This review covers a computed minibinder of 67 residues, modelled against an N-acetyltransferase domain-containing protein from Saccharospirillum. Enzymes of this family move an acetyl group from acetyl-CoA onto another molecule.

Target sequence: MDIRAVETTDLDAWVTLRQALWTDLERDTGLDECRAILVNTNEVAFIAWQDDRPVGLIEGQIYRGDDELYGHVEGWYVADEVRGRGVGKALMSALSSWFLHRHIRTVFSDTNPSYPLSPAAHEAAGFEEVDRIIIYRQRLNADRNR

Starting binder sequence: MTASEMMSLRREYKQVLIDLIEVRQKMRSSSGDGDEEERLEAEEDALLSELAFLYEEMEDNGINVFN

Modelled complex:
């Protein structure tokens, strides 16, 4: 298994992995986003390759805090056929090393608690839960009175 | 919406999220200074309102935000 930072030649594999993570992502939009990430020094992506097949993806970005920079995990995906083999951890280690080289020591990730495997994967990678955010929405539709 | 606009909206959401986490951490470690607590509470309320607004805009435009 080989984990390396994405390059322009990886765009097809990269957007395919992104679409597996975010099933509603339009491919052309995903490609444009991938191209933008490639030229942004505050962003990075790594792909895990097994037998020349792309099997995992992690994306990260740097954000500002009051007194320090923070890392954030923007996307984290492992294909079903390689789950339970440490691929997710290896991807996180690659991203963590990238952050450490930039003197970033705190990394955040956010997930939906209803995602069945994501909380356990975060704990296994060394994250701890620090907050929860609950958003309520009510749409007031004037058309329902017409 | 363009890919660039979608990425900017997502970045703004994540920045507000990080700012909120920082404010809440400061509130948890507060020494009970009443003026500082009021300032932090007002900042938290503003950040929560902004976060909800940005989340709504992202969802309306099909922008994915979770791992």
């Amino acid at each position: 298994m080989d984990i390396r930072a994405v390059e322009t030649t990886d765009l097809d594999a990269w957007v395919t992995l992104r679409q597996a993570l975010w099933t509603d992502l339009e491919r052309d939009t995903g490609l444009d986003e991938c191209r933008a990430i490639l030229v942004n020094t505050n962003e990075v992506a790594f792909i895990a390759w097994q037998d020349d097949r792309p099997v995992g993806l992690i994306e990260g970005q740097i954000y500002r805090g009051d007194d320090e920079l923070y890392g954030h995990v923007e996307g984290w995906y492992v294909a079903d056929e390689v789950r339970g083999r440490g691929v997710g951890k290896a991807l996180m280690s690659a991203l963590s090393s990238w952050f450490l080289h930039r003197h970033i020591r705190t990394v955040f990730s956010d997930t939906n608690p209803s995602y069945p495997l994501s909380p356990a994967a975060h704990e296994a990678a060394g994250f701890e839960e620090v907050d929860r955010i609950i958003i309520y929405r009510q749409r007031l539709n004037a058309d329902r009175n017409r | 919406m363009t890919a660039s606009e979608m990425m900017s909206l997502r970045r703004e959401y994540k920045q507000v999220l990080i700012d909120l986490i920082e404010v809440r951490q400061k509130m948890r470690s507060s020494s009970g200074d009443g003026d500082e607590e009021e300032r932090l509470e007002a900042e938290e309320d503003a950040l929560l309102s902004e976060l909800a607004f940005l989340y709504e805009e992202m969802e309306d435009n099909g922008i994915n935000v979770f791992n």

The site mixes charge with greasy and aromatic surface. On the target, D32 and E33 lie on a helix, Y63, Y70, H72, E74 and F108 on strands, and D66, D110 and D131 in loops. A further stretch, I133 to R139, offers isoleucines alongside the basic R137 and R139. The binder lays two helices and a C-terminal loop across this surface. Helix 1 runs past the acidic residues and the tyrosines, helix 2 faces the isoleucines and arginines, and the loop reaches W22, G75 and D110. The structures and the outcomes below are all computer estimates, judged from modelled interfaces, and nothing here has been measured. Each mutant is compared with the working design, meaning the best one so far, which at first is the starting binder.

F to H at position 66 yields a binder that, compared to the working design, is predicted to grip the target about as firmly. In the C-terminal loop, F66 packs against the target's D110, T111, N112 and Y115, and its backbone hydrogen-bonds to W22. H66 keeps only T111 and N112 as packing partners but gains a hydrogen bond to D110. A polar contact with an acidic residue may make up for the lost aromatic packing. The working design stays as it was.

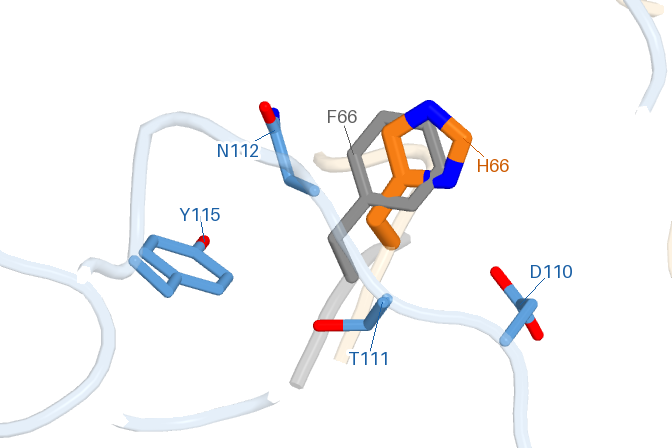
F66H in close-up, with the old side chain in gray, the new one in orange and the target's D110, T111, N112 and Y115 in blue. Dashes in these pictures mark polar contacts in a single prediction; the text counts only contacts that most of the models share.

E to L at position 22 appears inconsequential for binding, as far as the model can tell. On helix 1, E22 hydrogen-bonds to the target's Y70 and to the backbone of D66, but its negative charge also sits close to that of D66. L22 gives up both bonds and the charge clash, and packs against G65 and Y70. Those losses and gains plausibly cancel. Nearby, the binder's I18 trades packing on Y70 for packing on F108. The change is not kept.

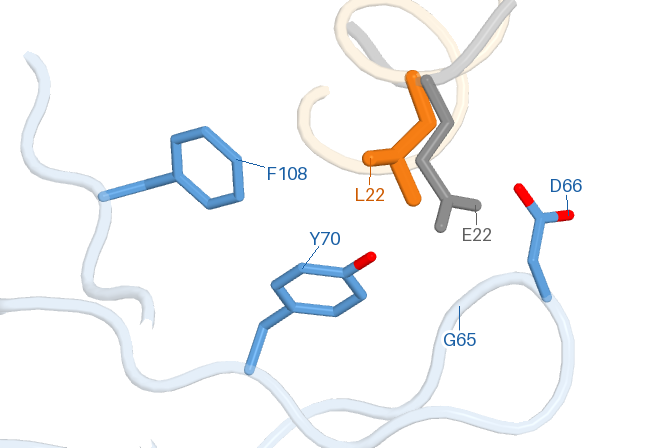
E22L in close-up, drawn with the target's G65, D66, Y70 and F108.

Grafting Q to D at position 15 onto the working design is predicted to loosen its grip on the target. Q15, on helix 1, packs against the target's Y63 and hydrogen-bonds to the backbone of R64. D15 still touches Y63 but loses the bond to R64, probably because its side chain is shorter. The binder's own D19 also ends up near the target's D66, like charge facing like. The change is dropped.

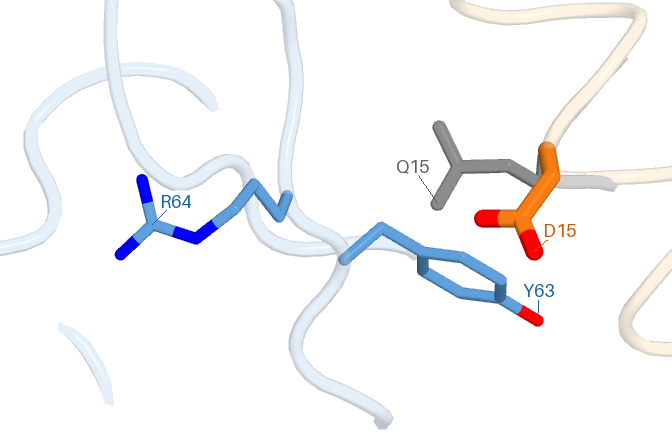
Q15D in close-up, drawn with the target's Y63 and R64.

E to L at position 56 yields a binder that, compared to the working design, is expected to grip the target just as firmly. E56, on helix 2, forms salt bridges with the target's R137 and R139. L56 replaces them with packing against I135 and R137, while the binder's D60 picks up a salt bridge to R137. This part of the target offers both charge and greasy surface, so either kind of side chain may find a partner. The working design is unchanged.

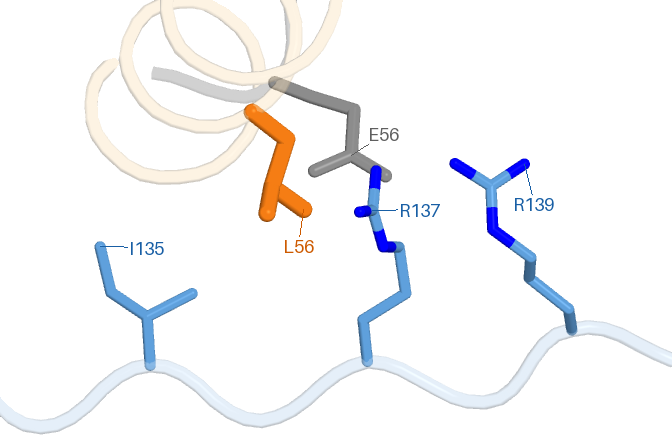
E56L in close-up, drawn with the target's I135, R137 and R139.

Q to F at position 15 together with L to W at position 51 appears strongly detrimental to binding in the model. Before the changes, Q15 packs on the target's Y63 and bonds to the backbone of R64, while L51 on helix 2 packs against I133. Afterward, the prediction no longer places the binder reliably, so there are no new contacts to read. Both side chains become much bulkier, which may be the trouble, but the pair cannot be separated. Neither change is kept.

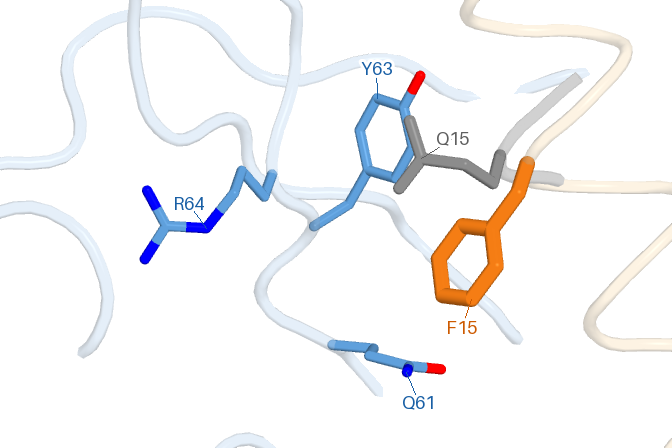
Q15F in close-up, drawn with the target's Q61, Y63 and R64.

Grafting I to Y at position 18 onto the working design is predicted to loosen its grip on the target severely. I18 sits mid-helix 1, packed among the target's Y63, Y70 and H72. With Y18 the model finds no trustworthy placement for the binder. Tyrosine is larger than isoleucine and carries a polar hydroxyl, so it may simply not fit where I18 did. The isoleucine stays.

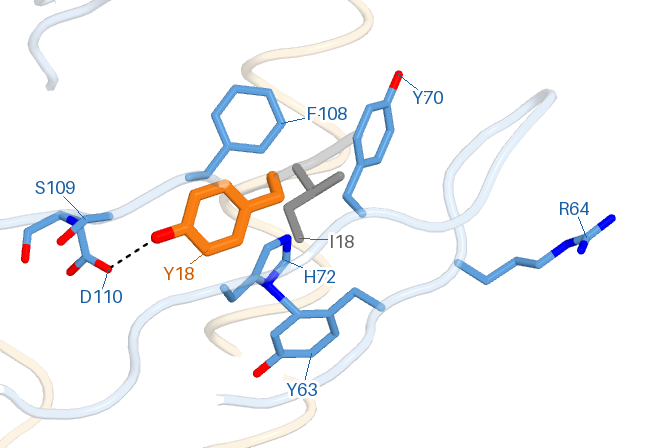
I18Y in close-up, drawn with the target's Y63, R64, Y70, H72, F108, S109 and D110.

M to V at position 7 together with E to Q at position 56 yields a binder that, compared to the working design, is predicted to grip the target less firmly. M7, near the start of helix 1, packs on the target's E33 and A36, and the shorter V7 reaches only E33. At position 56, the salt bridges to R137 and R139 give way to a hydrogen bond and packing on R137 alone. Both swaps thin out the contacts, and either could be responsible. Both are dropped.

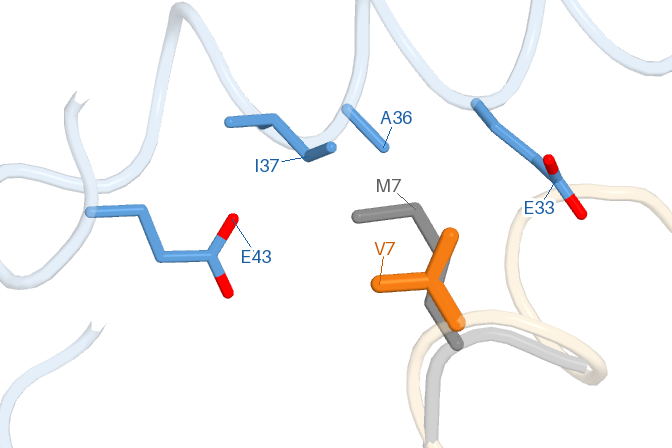
M7V in close-up, drawn with the target's E33, A36, I37 and E43.

N to F at position 67 appears beneficial to binding, by the model's estimate. N67, the last residue of the loop, makes a web of hydrogen bonds: its side chain bonds to S109 and to the backbone of V73, G75, W76 and D110. F67 gives up that web and packs instead against the target's L21, V73, E74, G75, W76 and H122, while its backbone bonds to T111 and S118. A large aromatic side chain plausibly suits this partly greasy surface better than a small polar one. The binder's R11 and N64 also gain hydrogen bonds, to Q61 and D24. This mutant becomes the working design.

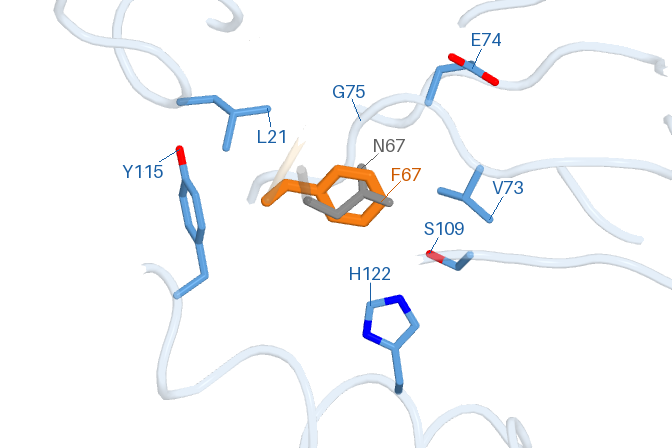
N67F in close-up, drawn with the target's L21, V73, E74, G75, S109, Y115 and H122.

Grafting F to L at position 67 onto the working design is predicted to loosen its grip on the target. F67 packs on six target residues, whereas L67 keeps only V73, G75 and W76 and loses the backbone bonds to T111 and S118. The hydrogen bonds from R11 to Q61 and from N64 to D24 go too. Leucine is greasy but smaller and not aromatic, which may be why it covers less of the surface. F67 stays.

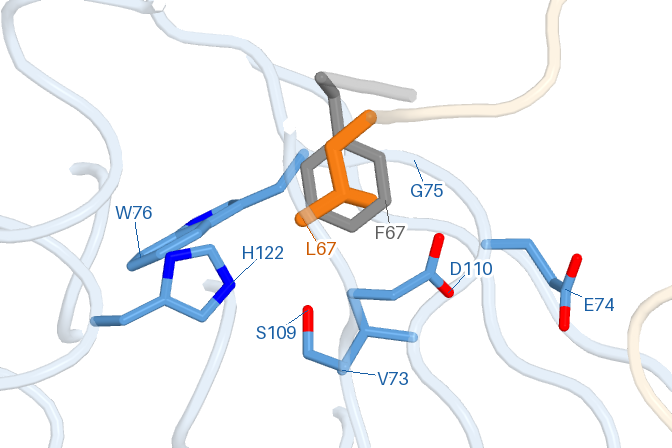
F67L in close-up, drawn with the target's V73, E74, G75, W76, S109, D110 and H122.

E to Y at position 56 together with F to H at position 66 yields a binder that, compared to the working design, is predicted to grip the target more firmly. In the working design E56 packs on the target's R137 and bridges to R139. Y56 gives up that bridge, packs on I135 and R137, and hydrogen-bonds to the backbone of I135. H66 keeps the packing and backbone bonds that F66 had and adds side-chain hydrogen bonds to D110 and N112. Elsewhere, the binder's Y13 gains a bond to D110 and A52 gains packing on I135, though R11 loses its bond to Q61. Tyrosine can both pack and hydrogen-bond, which may suit this spot, but the pair shares the credit. Both changes are carried forward.

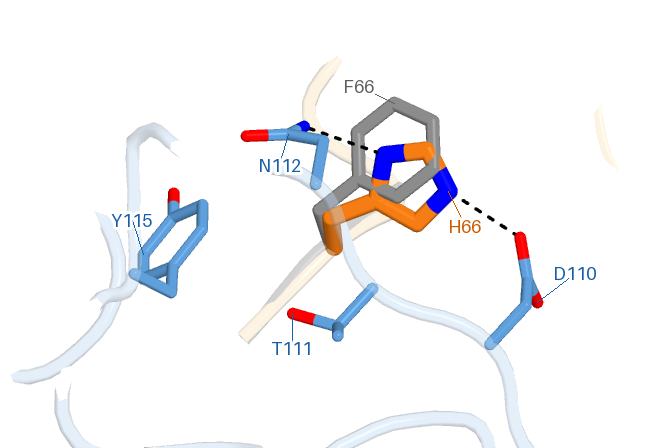
F66H in close-up, drawn with the target's D110, T111, N112 and Y115.

T to N at position 2 together with F to N at position 67 appears strongly detrimental to binding in the model. Residue 2 has no steady contact with the target before or after. At position 67, packing shrinks to G75 and W76, and the hydrogen-bond web of the starting N67 does not return. The small polar side chain probably cannot replace what the phenylalanine covers. Y13, A52 and N64 lose their contacts with D110, I135 and D24 as well. The working design keeps T2 and F67.

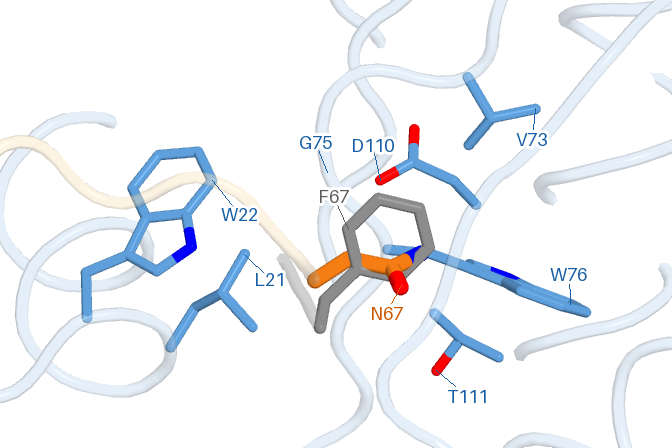
F67N in close-up, drawn with the target's L21, W22, V73, G75, W76, D110 and T111.

Grafting K to E at position 14 onto the working design is predicted to loosen its grip on the target drastically. K14, on helix 1, packs on the target's Y63 and H72 and forms a salt bridge with D110. E14 still packs there and hydrogen-bonds to H72, but its negative charge now lies near both E74 and D110. Turning attraction into repulsion is the likely cause. The binder's R10 shifts its salt bridge from E33 to E74, which evidently does not rescue the mutant. K14 stays.

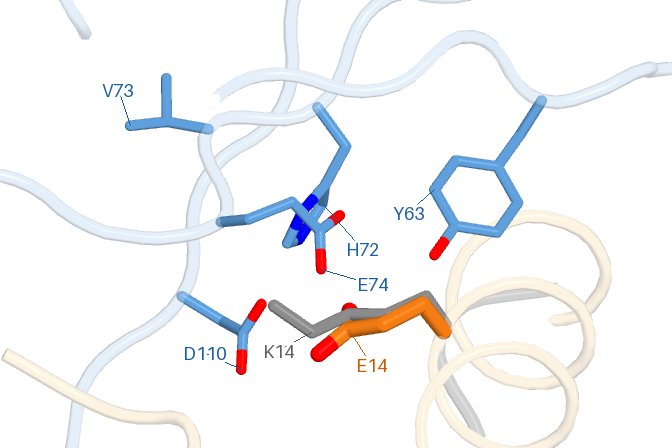
K14E in close-up, drawn with the target's Y63, H72, V73, E74 and D110.

E to L at position 22 together with Y to E at position 56 yields a binder that, compared to the working design, is expected to grip the target less firmly. L22 again swaps its bonds to Y70 and D66 for packing on G65 and Y70. E56 packs only on R137, losing I135 and the bond to its backbone, and A52 loses I135 too. Since E22L alone made little difference in the starting binder, the loss of Y56 is the likelier cause. Neither change is kept.

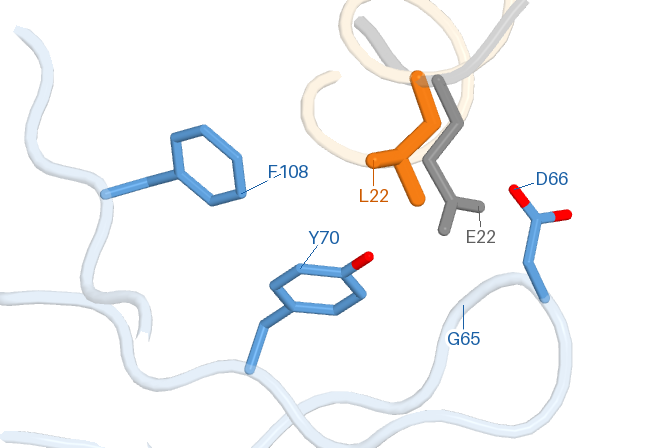
E22L in close-up, drawn with the target's G65, D66, Y70 and F108.

A to V at position 3 together with R to Q at position 10 appears detrimental to binding, on the model's evidence. V3, at the start of helix 1, packs on the target's T29, D32 and E33, where A3 reached only D32. Q10 keeps a hydrogen bond to E33 but gives up the salt bridge made by R10. Losing a positive charge beside an acidic residue may outweigh the extra packing, though the two changes are not tested apart. Both are dropped.

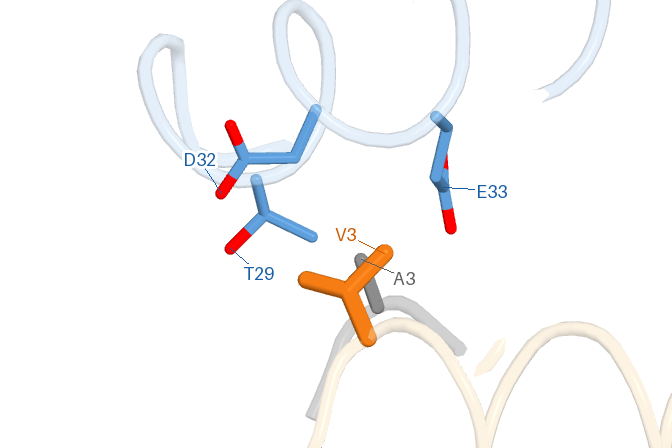
A3V in close-up, drawn with the target's T29, D32 and E33.

Grafting E to L at position 22 and V to L at position 65 onto the working design is predicted to leave its grip on the target essentially unchanged. L22 makes the same trade as before. V65, in the loop, only grazes the target's E74, and L65 has no steady contact, so little was at stake there. Y13 loses its bond to D110 at no visible cost, which suggests that this bond is not decisive. The working design stands.

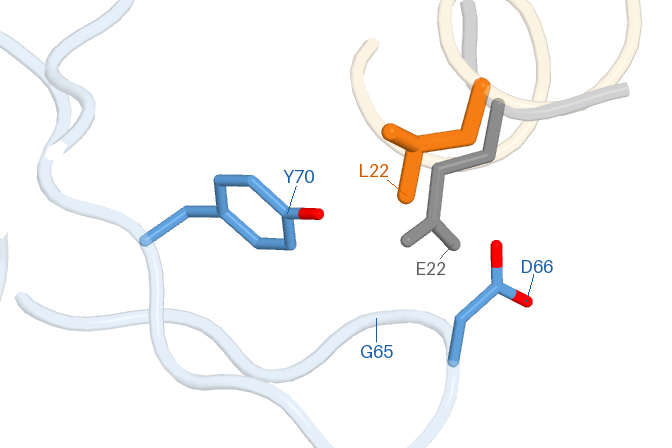
E22L in close-up, drawn with the target's G65, D66 and Y70.

L to I at position 51 together with D to M at position 60 yields a binder that, compared to the working design, is predicted to grip the target less firmly. I51 still packs on the target's I133, as L51 did. M60 touches nothing steadily, whereas D60 forms salt bridges with R137 and R139. The lost charge pairing is a plausible reason, but L17 and A52 also lose contacts, and the pair is not separated. Both changes are dropped.

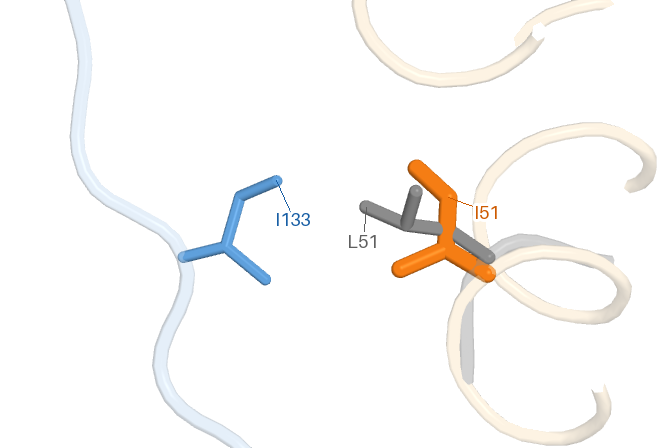
L51I in close-up, drawn with the target's I133.

E to L at position 22, now alone in the working design, appears inconsequential for binding in the prediction. The bonds to Y70 and the backbone of D66 disappear along with the crowding of like charges, and packing on G65 and Y70 remains. I18 loses its contact with Y70. As in the starting binder, gains and losses seem to balance. E22 is retained.

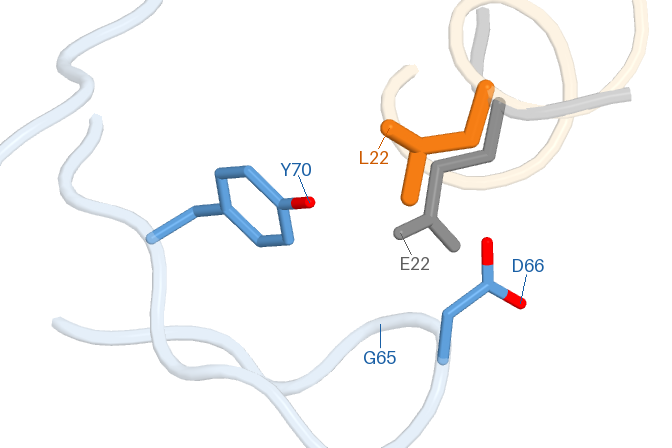
E22L in close-up, drawn with the target's G65, D66 and Y70.

Grafting A to M at position 3 and R to V at position 11 onto the working design is predicted to loosen its grip on the target. M3 packs on E33 as well as D32, a small gain over A3. V11 merely brushes Q61 and Y63, where R11 packs firmly on Q61. The shorter side chain at position 11 may be the weak point, but the pair leaves that open. Neither change is kept.

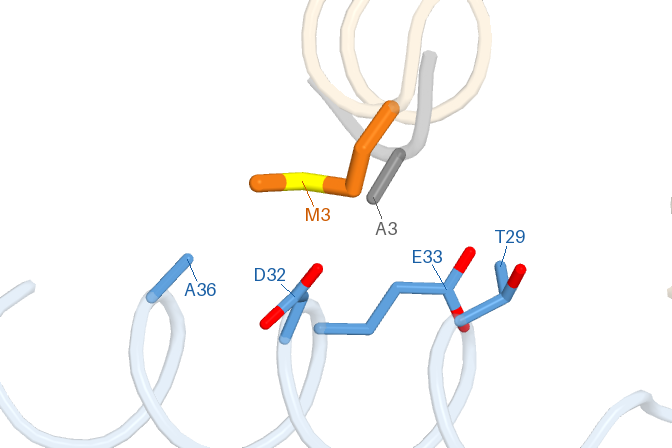
A3M in close-up, drawn with the target's T29, D32, E33 and A36.

A to F at position 52 yields a binder that, compared to the working design, is expected to grip the target less firmly. On helix 2, F52 packs on the target's I135 just as A52 does, so the added bulk wins no new partner. Y13 loses its bond to D110 and R24 its packing on D131. These contacts do not fully explain the result; crowding by the larger ring is one possibility. A52 stays.

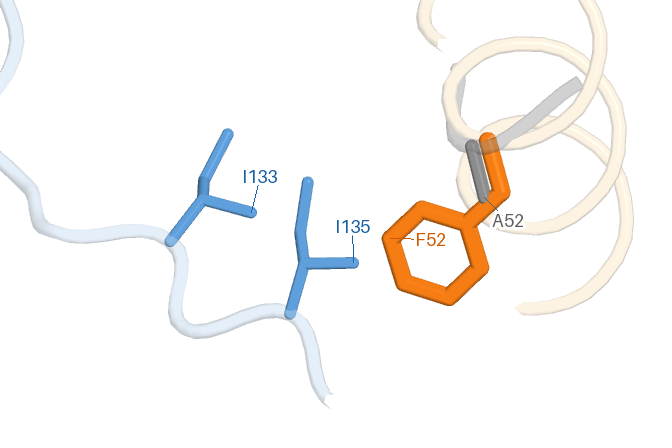
A52F in close-up, drawn with the target's I133 and I135.

The best design overall is therefore the one carrying N67F, E56Y and F66H, which is predicted to bind far better than the starting binder.

Final binder sequence: MTASEMMSLRREYKQVLIDLIEVRQKMRSSSGDGDEEERLEAEEDALLSELAFLYYEMEDNGINVHF

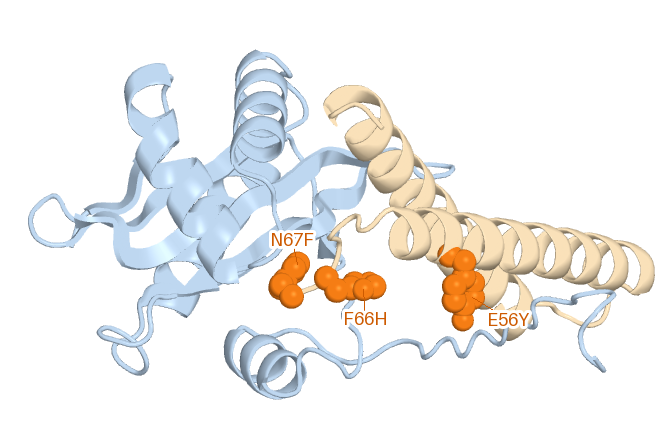
The whole final complex, with the target in pale blue, the binder in pale orange and the side chains that differ from the start as orange spheres.

For this target, the predictions favor a large aromatic side chain at binder position 67, over the target's L21, V73, E74, G75, W76 and H122. Leucine there covers less, and asparagine fares worse still once the rest of the working design is in place. Position 14 wants a positive charge facing D110, and a negative one should be avoided so close to D110 and E74. Position 18 favors isoleucine among Y63, Y70 and H72, with tyrosine a poor substitute. Position 15 favors glutamine, which reaches the backbone of R64; aspartate does worse, and phenylalanine failed in a pair that leaves its own share unclear.

On helix 2, tyrosine at position 56 looks favorable beside I135 and R137, though it was never tested entirely alone. Position 52 is best left small. D60, facing R137 and R139, is probably worth keeping, as are R10 near E33 and R11 on Q61, but those three were only changed alongside other residues. Position 66 accepts phenylalanine or histidine, and position 22 accepts glutamate or leucine, with little predicted difference. Those two are the places to adjust for other reasons, while charge at 14 and aromatic bulk at 67 deserve protection.